Sequence changes in a minibinder against a Rhodothermus transmembrane protein

The target is a transmembrane protein from Rhodothermus: MKTMKYRLLWCFLLLLPGNATGAESGLIQTIPVERTRIYRTKATFLYHFAQFSLWPDKAFEGAETPLRLCLLGKNPFGEALEQLKGKTVHNRPLEIRHLPAGASAQGCHIVFIGAMPTQMLQAALAQLRHQPVLTIGEGEDFLRQGGIVRLVEEGNRVHFEINVTAARRAGLQLSARLLRLARIYEEKR

The starting binder is: MPLTWEDLFFELVELFLYGIIDIGDYEALMRDYERAKRSGDPERFRRRLRRVARERFGVELPEDA

Modelled complex:
């Protein structure tokens, strides 16, 4: 397995002292870490989660129906989502909508749920639980309450956790490669 | 085994998640990836990525992704 081959190499390299801090030169500018950079990175994750997820056919009215990314409640991305305008997913135009907290997310295919009080989050996720909607959030309880993808910051790093049971409940298929990179959340009964 | 843009996307994400590249380098590489994706030549991008990985990060990426 080609990716496994250099995952082992990379894990070994992560154990070495003096990682690549002295190798800065050439094609890539090093920029100080900022909140906007973190949210630009999270925005690219949203876009690529859409590319590597499959919705059931019934989620779309026809071949030209856009894939709708809805921001429910607080929008921490600000202008970081502007880089996604004009893009396509599965040959569908990507459409971005902003919805106030408490609004219906009907017709959305991806919903990023901004920070909100626990009871409001529970209500929002309950409305979406069995709908073909990829729910994404950042809160510690997001997956426990039935959310599908949680974006996590650890220092200047971003990773993601996935509740596979919730994804199946929604009728979504996530790529095996995406799942191998995720921390898998197991629902407890 | 033809290289795909999906292969390259996951390669960039792996470099970032395993701490080989920082968030600034990840942003720059992903921007280059999206630009290169418009040309439709993933092999050319992979050759550039291998060069950057060796010279900037001290990592030898396999010739095949």
């Amino acid at each position: 397995m080609k990716t496994m081959k250099y995952r082992l190499l990379w894990c070994f390299l992560l154990l070495l002292p003096g990682n690549a801090t002295g190798a800065e030169s050439g094609l890539i500018q090093t920029i100080p870490v900022e909140r906007t950079r973190i949210y630009r990175t999270k925005a690219t994750f949203l876009y690529h989660f859409a590319q590597f997820s499959l919705w059931p056919d019934k989620a779309f009215e026809g071949a030209e129906t856009p894939l709708r990314l809805c921001l429910l409640g607080k929008n921490p991305f600000g202008e970081a989502l502007e880089q996604l305008k004009g893009k396509t997913v599965h040959n569908r135009p990507l459409e971005i909508r902003h919805l106030p907290a408490g609004a219906s997310a009907q017709g959305c295919h991806i919903v990023f749920i901004g920070a909100m009080p626990t009871q409001m989050l529970q209500a929002a996720l309950a409305q979406l639980r069995h709908q073909p909607v990829l729910t994404i959030g950042e809160g510690e309880d997001f997956l426990r309450q039935g959310g599908i993808v949680r974006l996590v910051e650890e220092g200047n790093r971003v990773h993601f956790e996935i509740n596979v049971t919730a994804a199946r409940r929604a009728g979504l298929q996530l790529s095996a490669r995406l799942l191998r990179l995720a921390r898998i959340y197991e629902e407890k009964r | 085994m033809p290289l795909t843009w999906e292969d390259l996307f996951f390669e960039l994400v792996e470099l970032f998640l395993y701490g080989i590249i920082d968030i600034g380098d990840y942003e720059a590489l992903m921007r280059d990836y999206e630009r290169a994706k418009r040309s439709g030549d993933p092999e050319r991008f992979r050759r550039r990525l291998r060069r950057v990985a060796r010279e900037r990060f001290g990592v030898e990426l396999p010739e095949d992704a």

All structures here are computed, and the effect of each change is inferred from those predictions rather than measured.

Problem: Determine whether predicted binding rises after the change L17→F in the starting binder's first helix.

Solution: Yes, it rises. Leucine lies against target H159 and L181. With the binder repositioned, phenylalanine keeps L181 and reaches an aromatic patch of target F45, H48, F49, F52 and F160. Binder V13 also gains target H48 and F52, although binder E6 and F10 lose contacts. The larger side chain probably fills this mostly nonpolar patch better. This design becomes the current lead.

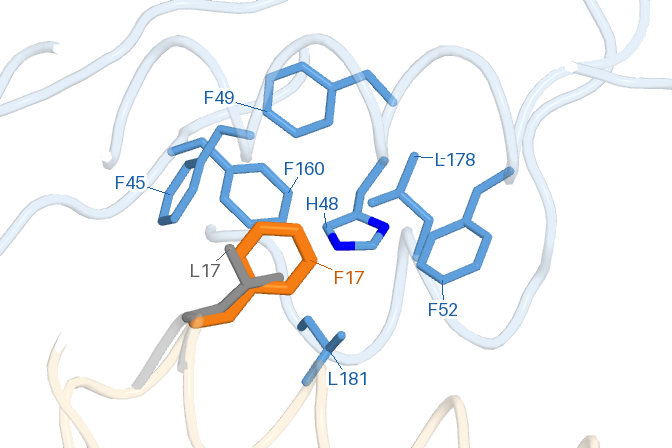
L17→F near target F45, F49, F52 and F160, with the old side chain gray, the new one orange and target residues blue. In every panel, a dashed line is a polar contact in that particular model; some don't hold up in repeat predictions, and the text doesn't count them.

Problem: Is a design with E14→D and F17→V, both in the first helix, predicted to improve on the current lead?

Solution: No, it is a large step backward. In the lead, binder E14 touches target L181 and binder F17 occupies the aromatic patch. The variant cannot be placed reliably, so its contacts are unknown. Both side chains become shorter, making lost reach a plausible cause, but their effects are not separated.

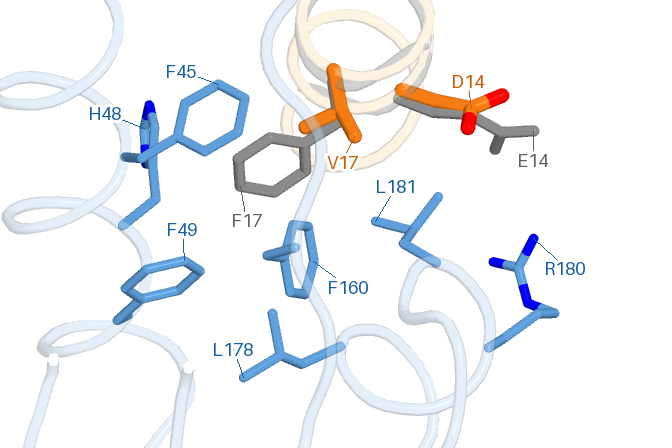
F17→V and E14→D overlaid on the lead's placement, near target F45, F160 and L181.

Problem: Are F9→W in the first helix and E27→P in the second deleterious to predicted binding?

Solution: Yes, the pair is deleterious. Binder F9 touches target H48, whereas tryptophan hydrogen-bonds to it and adds target F45 and F52. Proline, however, gives up binder E27's salt bridge to target R40 and only grazes target R37 and T41. The binder moves, and its V13 loses target H48 and F52. The missing charge and proline's tendency to disrupt helices may outweigh anything tryptophan offers.

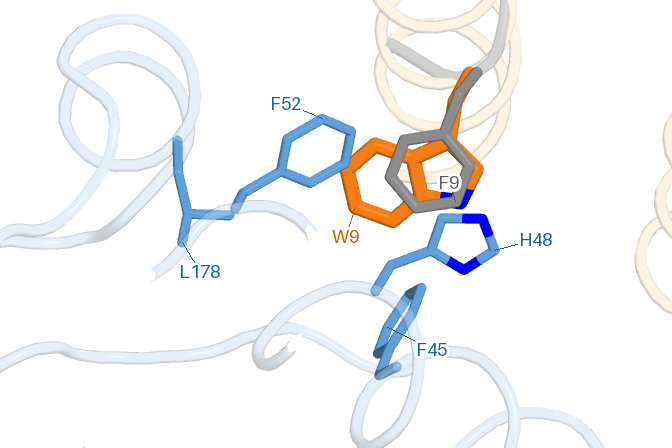
F9→W beside target F45, H48 and F52.

Problem: Determine whether modelled binding rises after F17→M together with D32→A in the second helix.

Solution: Yes, it rises. Methionine meets the same aromatic patch and target L181 as phenylalanine, while binder position 32 has no lasting target contact before or after. Binder F9 loses target H48, so the contacts do not explain the gain. Flexible methionine may fit more comfortably, or alanine may stabilize the helix. Both changes carry forward into the current lead.

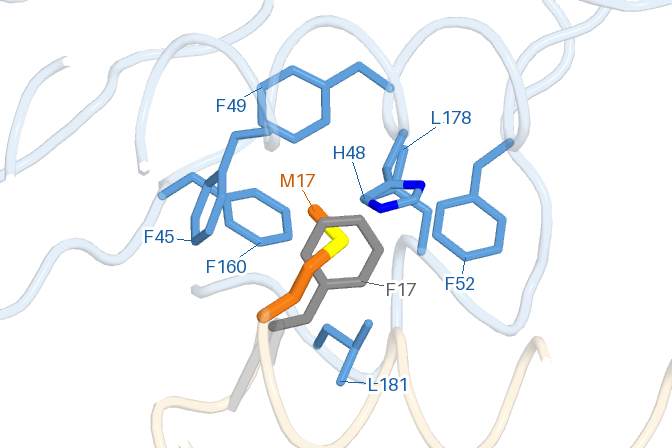
F17→M among target F45, H48, F49, F52, F160 and L181.

Problem: Is A65→M, at the binder's C-terminus, expected to be an improvement on the current lead?

Solution: No, the two designs are roughly equal. Neither alanine nor methionine holds a contact with the target from this loop, so the extra nonpolar surface apparently has nothing to bury against. The lead keeps A65.

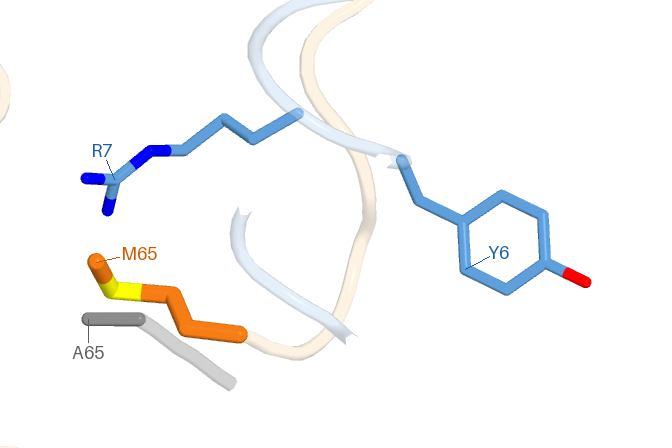
A65→M shown with target Y6 and R7.

Problem: Is G24→W, in the second helix, deleterious to computed binding?

Solution: No, it is neutral. Glycine only brushes target R37 and R40. Tryptophan rests against both, and binder E27 adds packing against target R40. More contact brings no clear benefit, perhaps because the ring supplies no opposite charge for these arginines. The change is not kept.

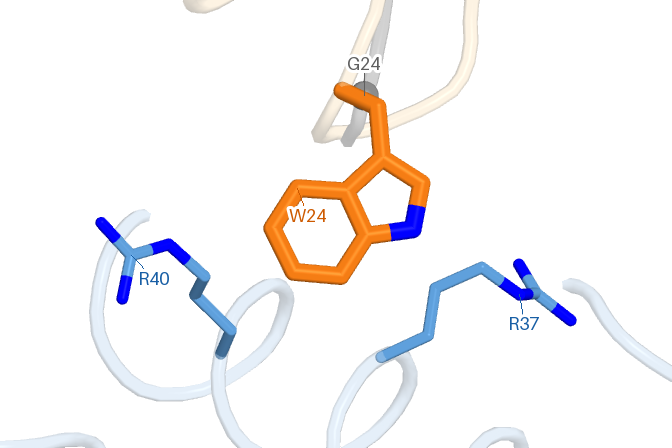
G24→W next to target R37 and R40.

Problem: Determine whether predicted binding rises after E14→D is combined with I23→R in the second helix.

Solution: No, it falls sharply. In the lead, binder E14 forms a salt bridge with target R177 and touches L181, while binder I23 lies against target R37, R40, T41 and T44. No dependable arrangement emerges for the variant. Arginine may be repelled by the target's arginines, and aspartate may be too short to replace glutamate. Both designs containing E14→D fare badly, but neither tests it alone.

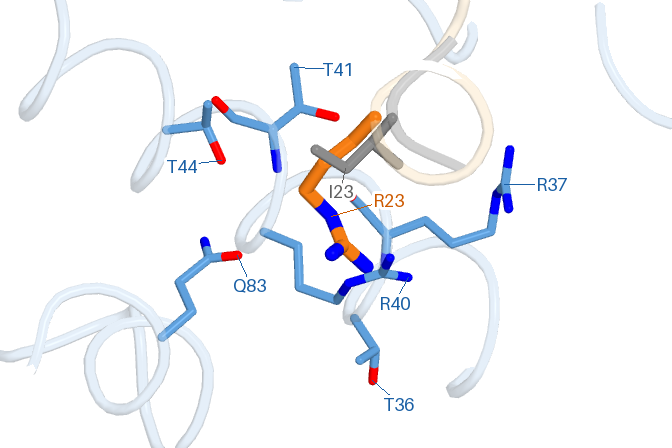
I23→R overlaid on the lead's placement, near target R37, R40, T41 and T44.

Problem: Would E14→M with M17→S be predicted to improve on the current lead?

Solution: No, it is a major step backward. Methionine at binder position 14 keeps target L181 but cannot form the salt bridge to R177. Serine at 17 loses the aromatic patch, making a backbone hydrogen bond to target R157 instead. The binder shifts, and new contacts, including a salt bridge from its D7 to target R177, do not compensate. A small polar residue seems poorly suited to position 17, though either change may contribute.

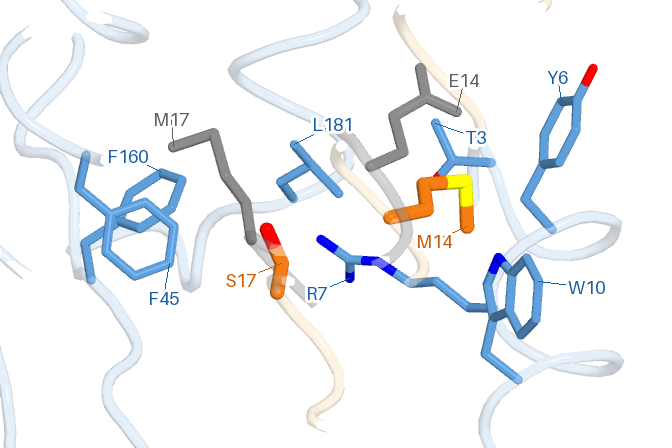
M17→S and E14→M with target Y6, W10, F45, F160 and L181.

Problem: Are L15→Y and Y18→H, both in the first helix, deleterious to modelled binding?

Solution: No, together they are neutral. Binder position 15 makes no persistent target contact as either residue, and histidine at 18 leans on target L181 as tyrosine does. One ring apparently substitutes adequately for the other. The lead stays as it is.

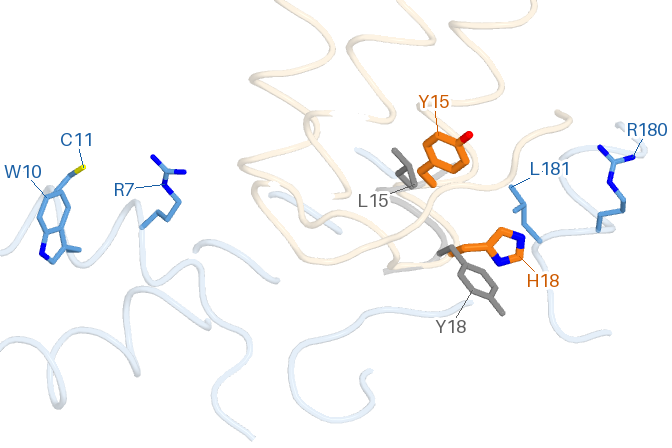
Y18→H and L15→Y with target W10, R180 and L181.

Problem: Determine whether computed binding rises after E27→F.

Solution: No, it falls. Binder E27's salt bridge to target R40 gives way to a contact between phenylalanine and target Q83, and the binder sits differently. Since this change comes alone, it suggests that the charge pair is worth more here than added bulk, consistent with the design containing E27→P.

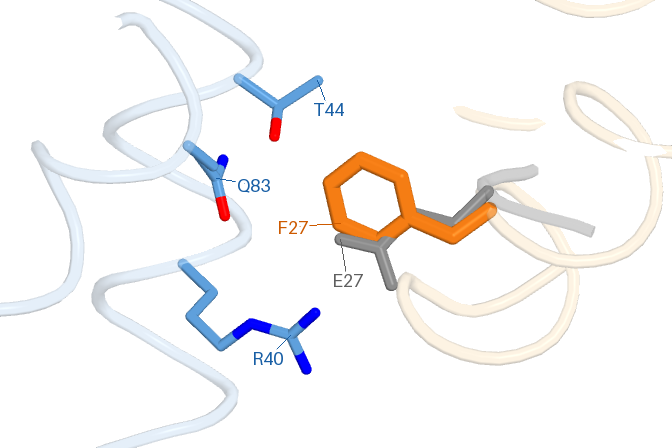
E27→F near target R40, T44 and Q83.

Problem: Is a design with F16→Y in the first helix and D64→A in the terminal loop a predicted improvement on the current lead?

Solution: No, it is a long step backward. In the lead, binder F16 sits against target T41, T44 and F45, while binder D64 has no stable target partner. The variant's placement is too uncertain to assign contacts. Tyrosine's added hydroxyl may be hard to accommodate at the interface, although D64→A cannot be ruled out as a cause.

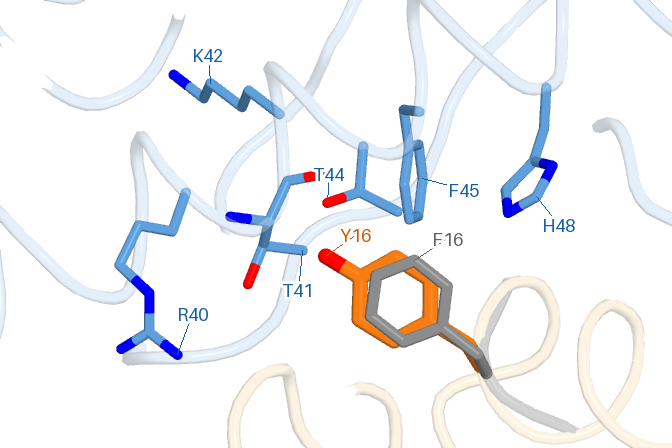
F16→Y overlaid on the lead's placement, near target T41, T44 and F45.

Problem: Is F16→Y deleterious to predicted binding when paired instead with A65→E?

Solution: Yes, this pair is strongly deleterious. Tyrosine keeps target T41 and F45, loses T44, adds R157 and V158, and hydrogen-bonds to the backbone of target N156 and V158. The binder is displaced: despite gains elsewhere, its V13 loses target H48 and F52, and its E14 loses the salt bridge to target R177. Binder position 65 remains unengaged. With similar results beside different tail changes, tyrosine is the likely cause, perhaps because its hydroxyl favors a poorer overall fit.

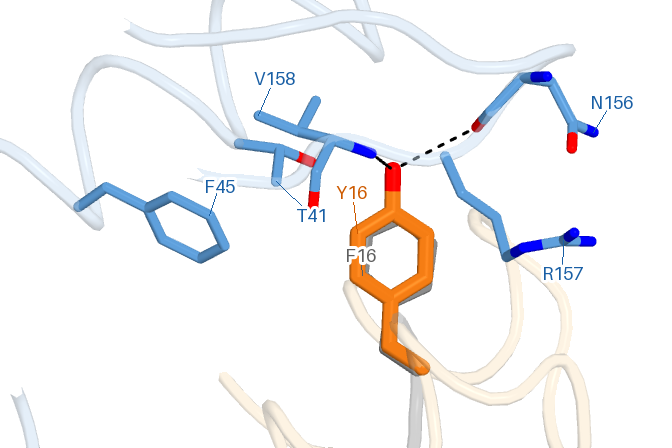
F16→Y among target T41, F45, N156, R157 and V158.

Problem: Determine whether expected binding rises after M17→V alone.

Solution: No, it falls steeply. Methionine's contacts with the aromatic patch and target L181 are replaced by a backbone hydrogen bond to target H159. The binder again moves, gaining some contacts but losing those of its V13 with target H48 and F52, along with its E14 salt bridge. Short, branched valine probably cannot reach into the patch, which also fits the design containing F17→V.

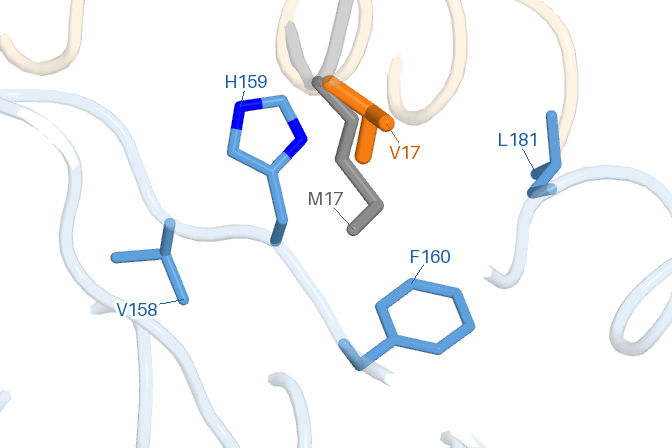
M17→V beside target V158, H159, F160 and L181.

Problem: Are F10→D and M17→L, both in the first helix, predicted to improve on the current lead?

Solution: No, they are a step backward. Binder F10 touches target F52 and R177, whereas aspartate gains a salt bridge to R177 but loses F52. In the shifted complex, leucine retains target F45, H48, F52 and L181 but misses F49 and F160. Reduced nonpolar packing at either position could account for the decline.

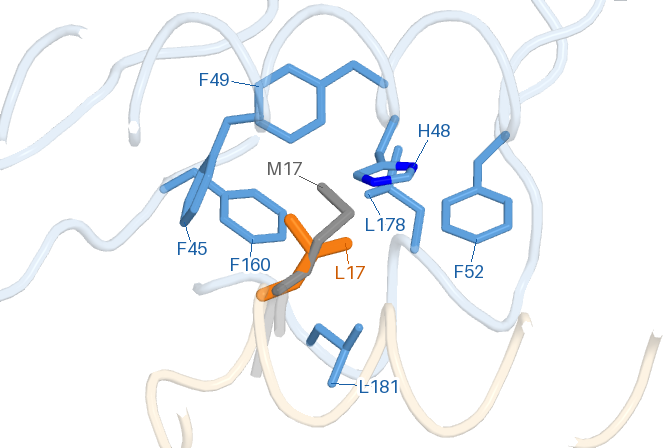
M17→L with target F45, H48, F49, F52 and F160.

Problem: Is the combination of F9→Y and G24→D deleterious to modelled binding?

Solution: No, it is advantageous. Binder F9 rests against target Q51, and tyrosine keeps that contact while adding a hydrogen bond. Aspartate at 24 forms salt bridges with target R37 and R40, which glycine hardly reaches, although binder I23 loses target R37. Both new side chains suit their polar neighbors, so either or both may supply the gain. This design becomes the current lead.

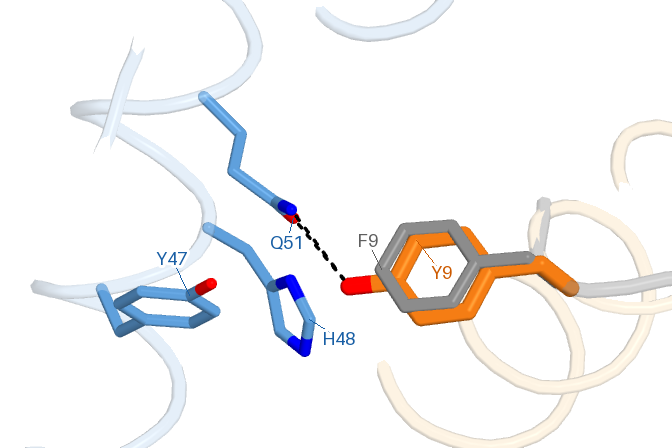
F9→Y near target Y47, H48 and Q51.

Problem: Determine whether predicted binding rises after E14→A and F16→L.

Solution: No, it stays about flat. Alanine keeps target L181 but loses the salt bridge to R177, and leucine keeps target T41, T44 and F45 but loses H48. As the binder resettles, its V13 loses target F52, while its D7 pairs with target R177, its F10 reaches target L181 and its I23 regains target R37. These gains may offset the losses. Neither change is kept.

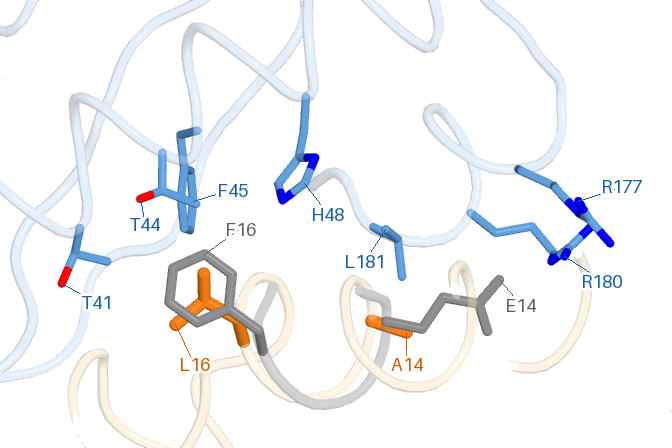
F16→L and E14→A with target T41, T44, F45, R177 and L181.

The best design overall carries F9→Y, L17→M, G24→D and D32→A relative to the start. It is predicted to bind far better, and its interface is modelled with confidence. Its sequence is: MPLTWEDLYFELVELFMYGIIDIDDYEALMRAYERAKRSGDPERFRRRLRRVARERFGVELPEDA

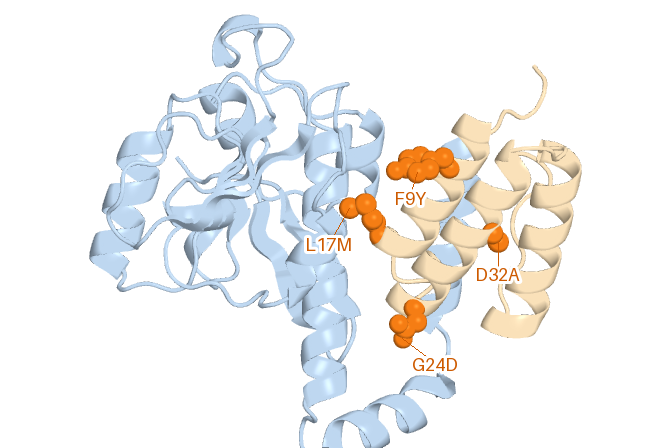
The final complex, with the target pale blue, the binder pale orange and side chains that differ from the start as orange spheres.

Against this target, the predictions favor a nonpolar face on the binder's first helix, centered on a long hydrophobic side chain at position 17. Methionine or phenylalanine there reaches the target's aromatic patch, including F49 and F160, which leucine misses. Binder F10 and V13 support it around target F52. Binder position 16 needs to cover target T41, T44 and F45, as phenylalanine does, and leucine is tolerated there alongside E14→A.

Around that core, the predictions favor matched polar groups: acidic residues at binder positions 24 and 27 facing the target's R37 and R40, and tyrosine at binder position 9 facing target Q51, although the contributions of 9 and 24 are not separated. Binder E14 pairs with target R177, a role that binder D7 may be able to take over.

The predictions argue against valine at binder position 17 and phenylalanine at 27, and probably tyrosine at 16. Serine at 17, aspartate at 10 or 14, arginine at 23 and proline at 27 are also suspect, though each appears only with another change. Added bulk at binder positions 15, 24 and 65 brings no clear predicted benefit.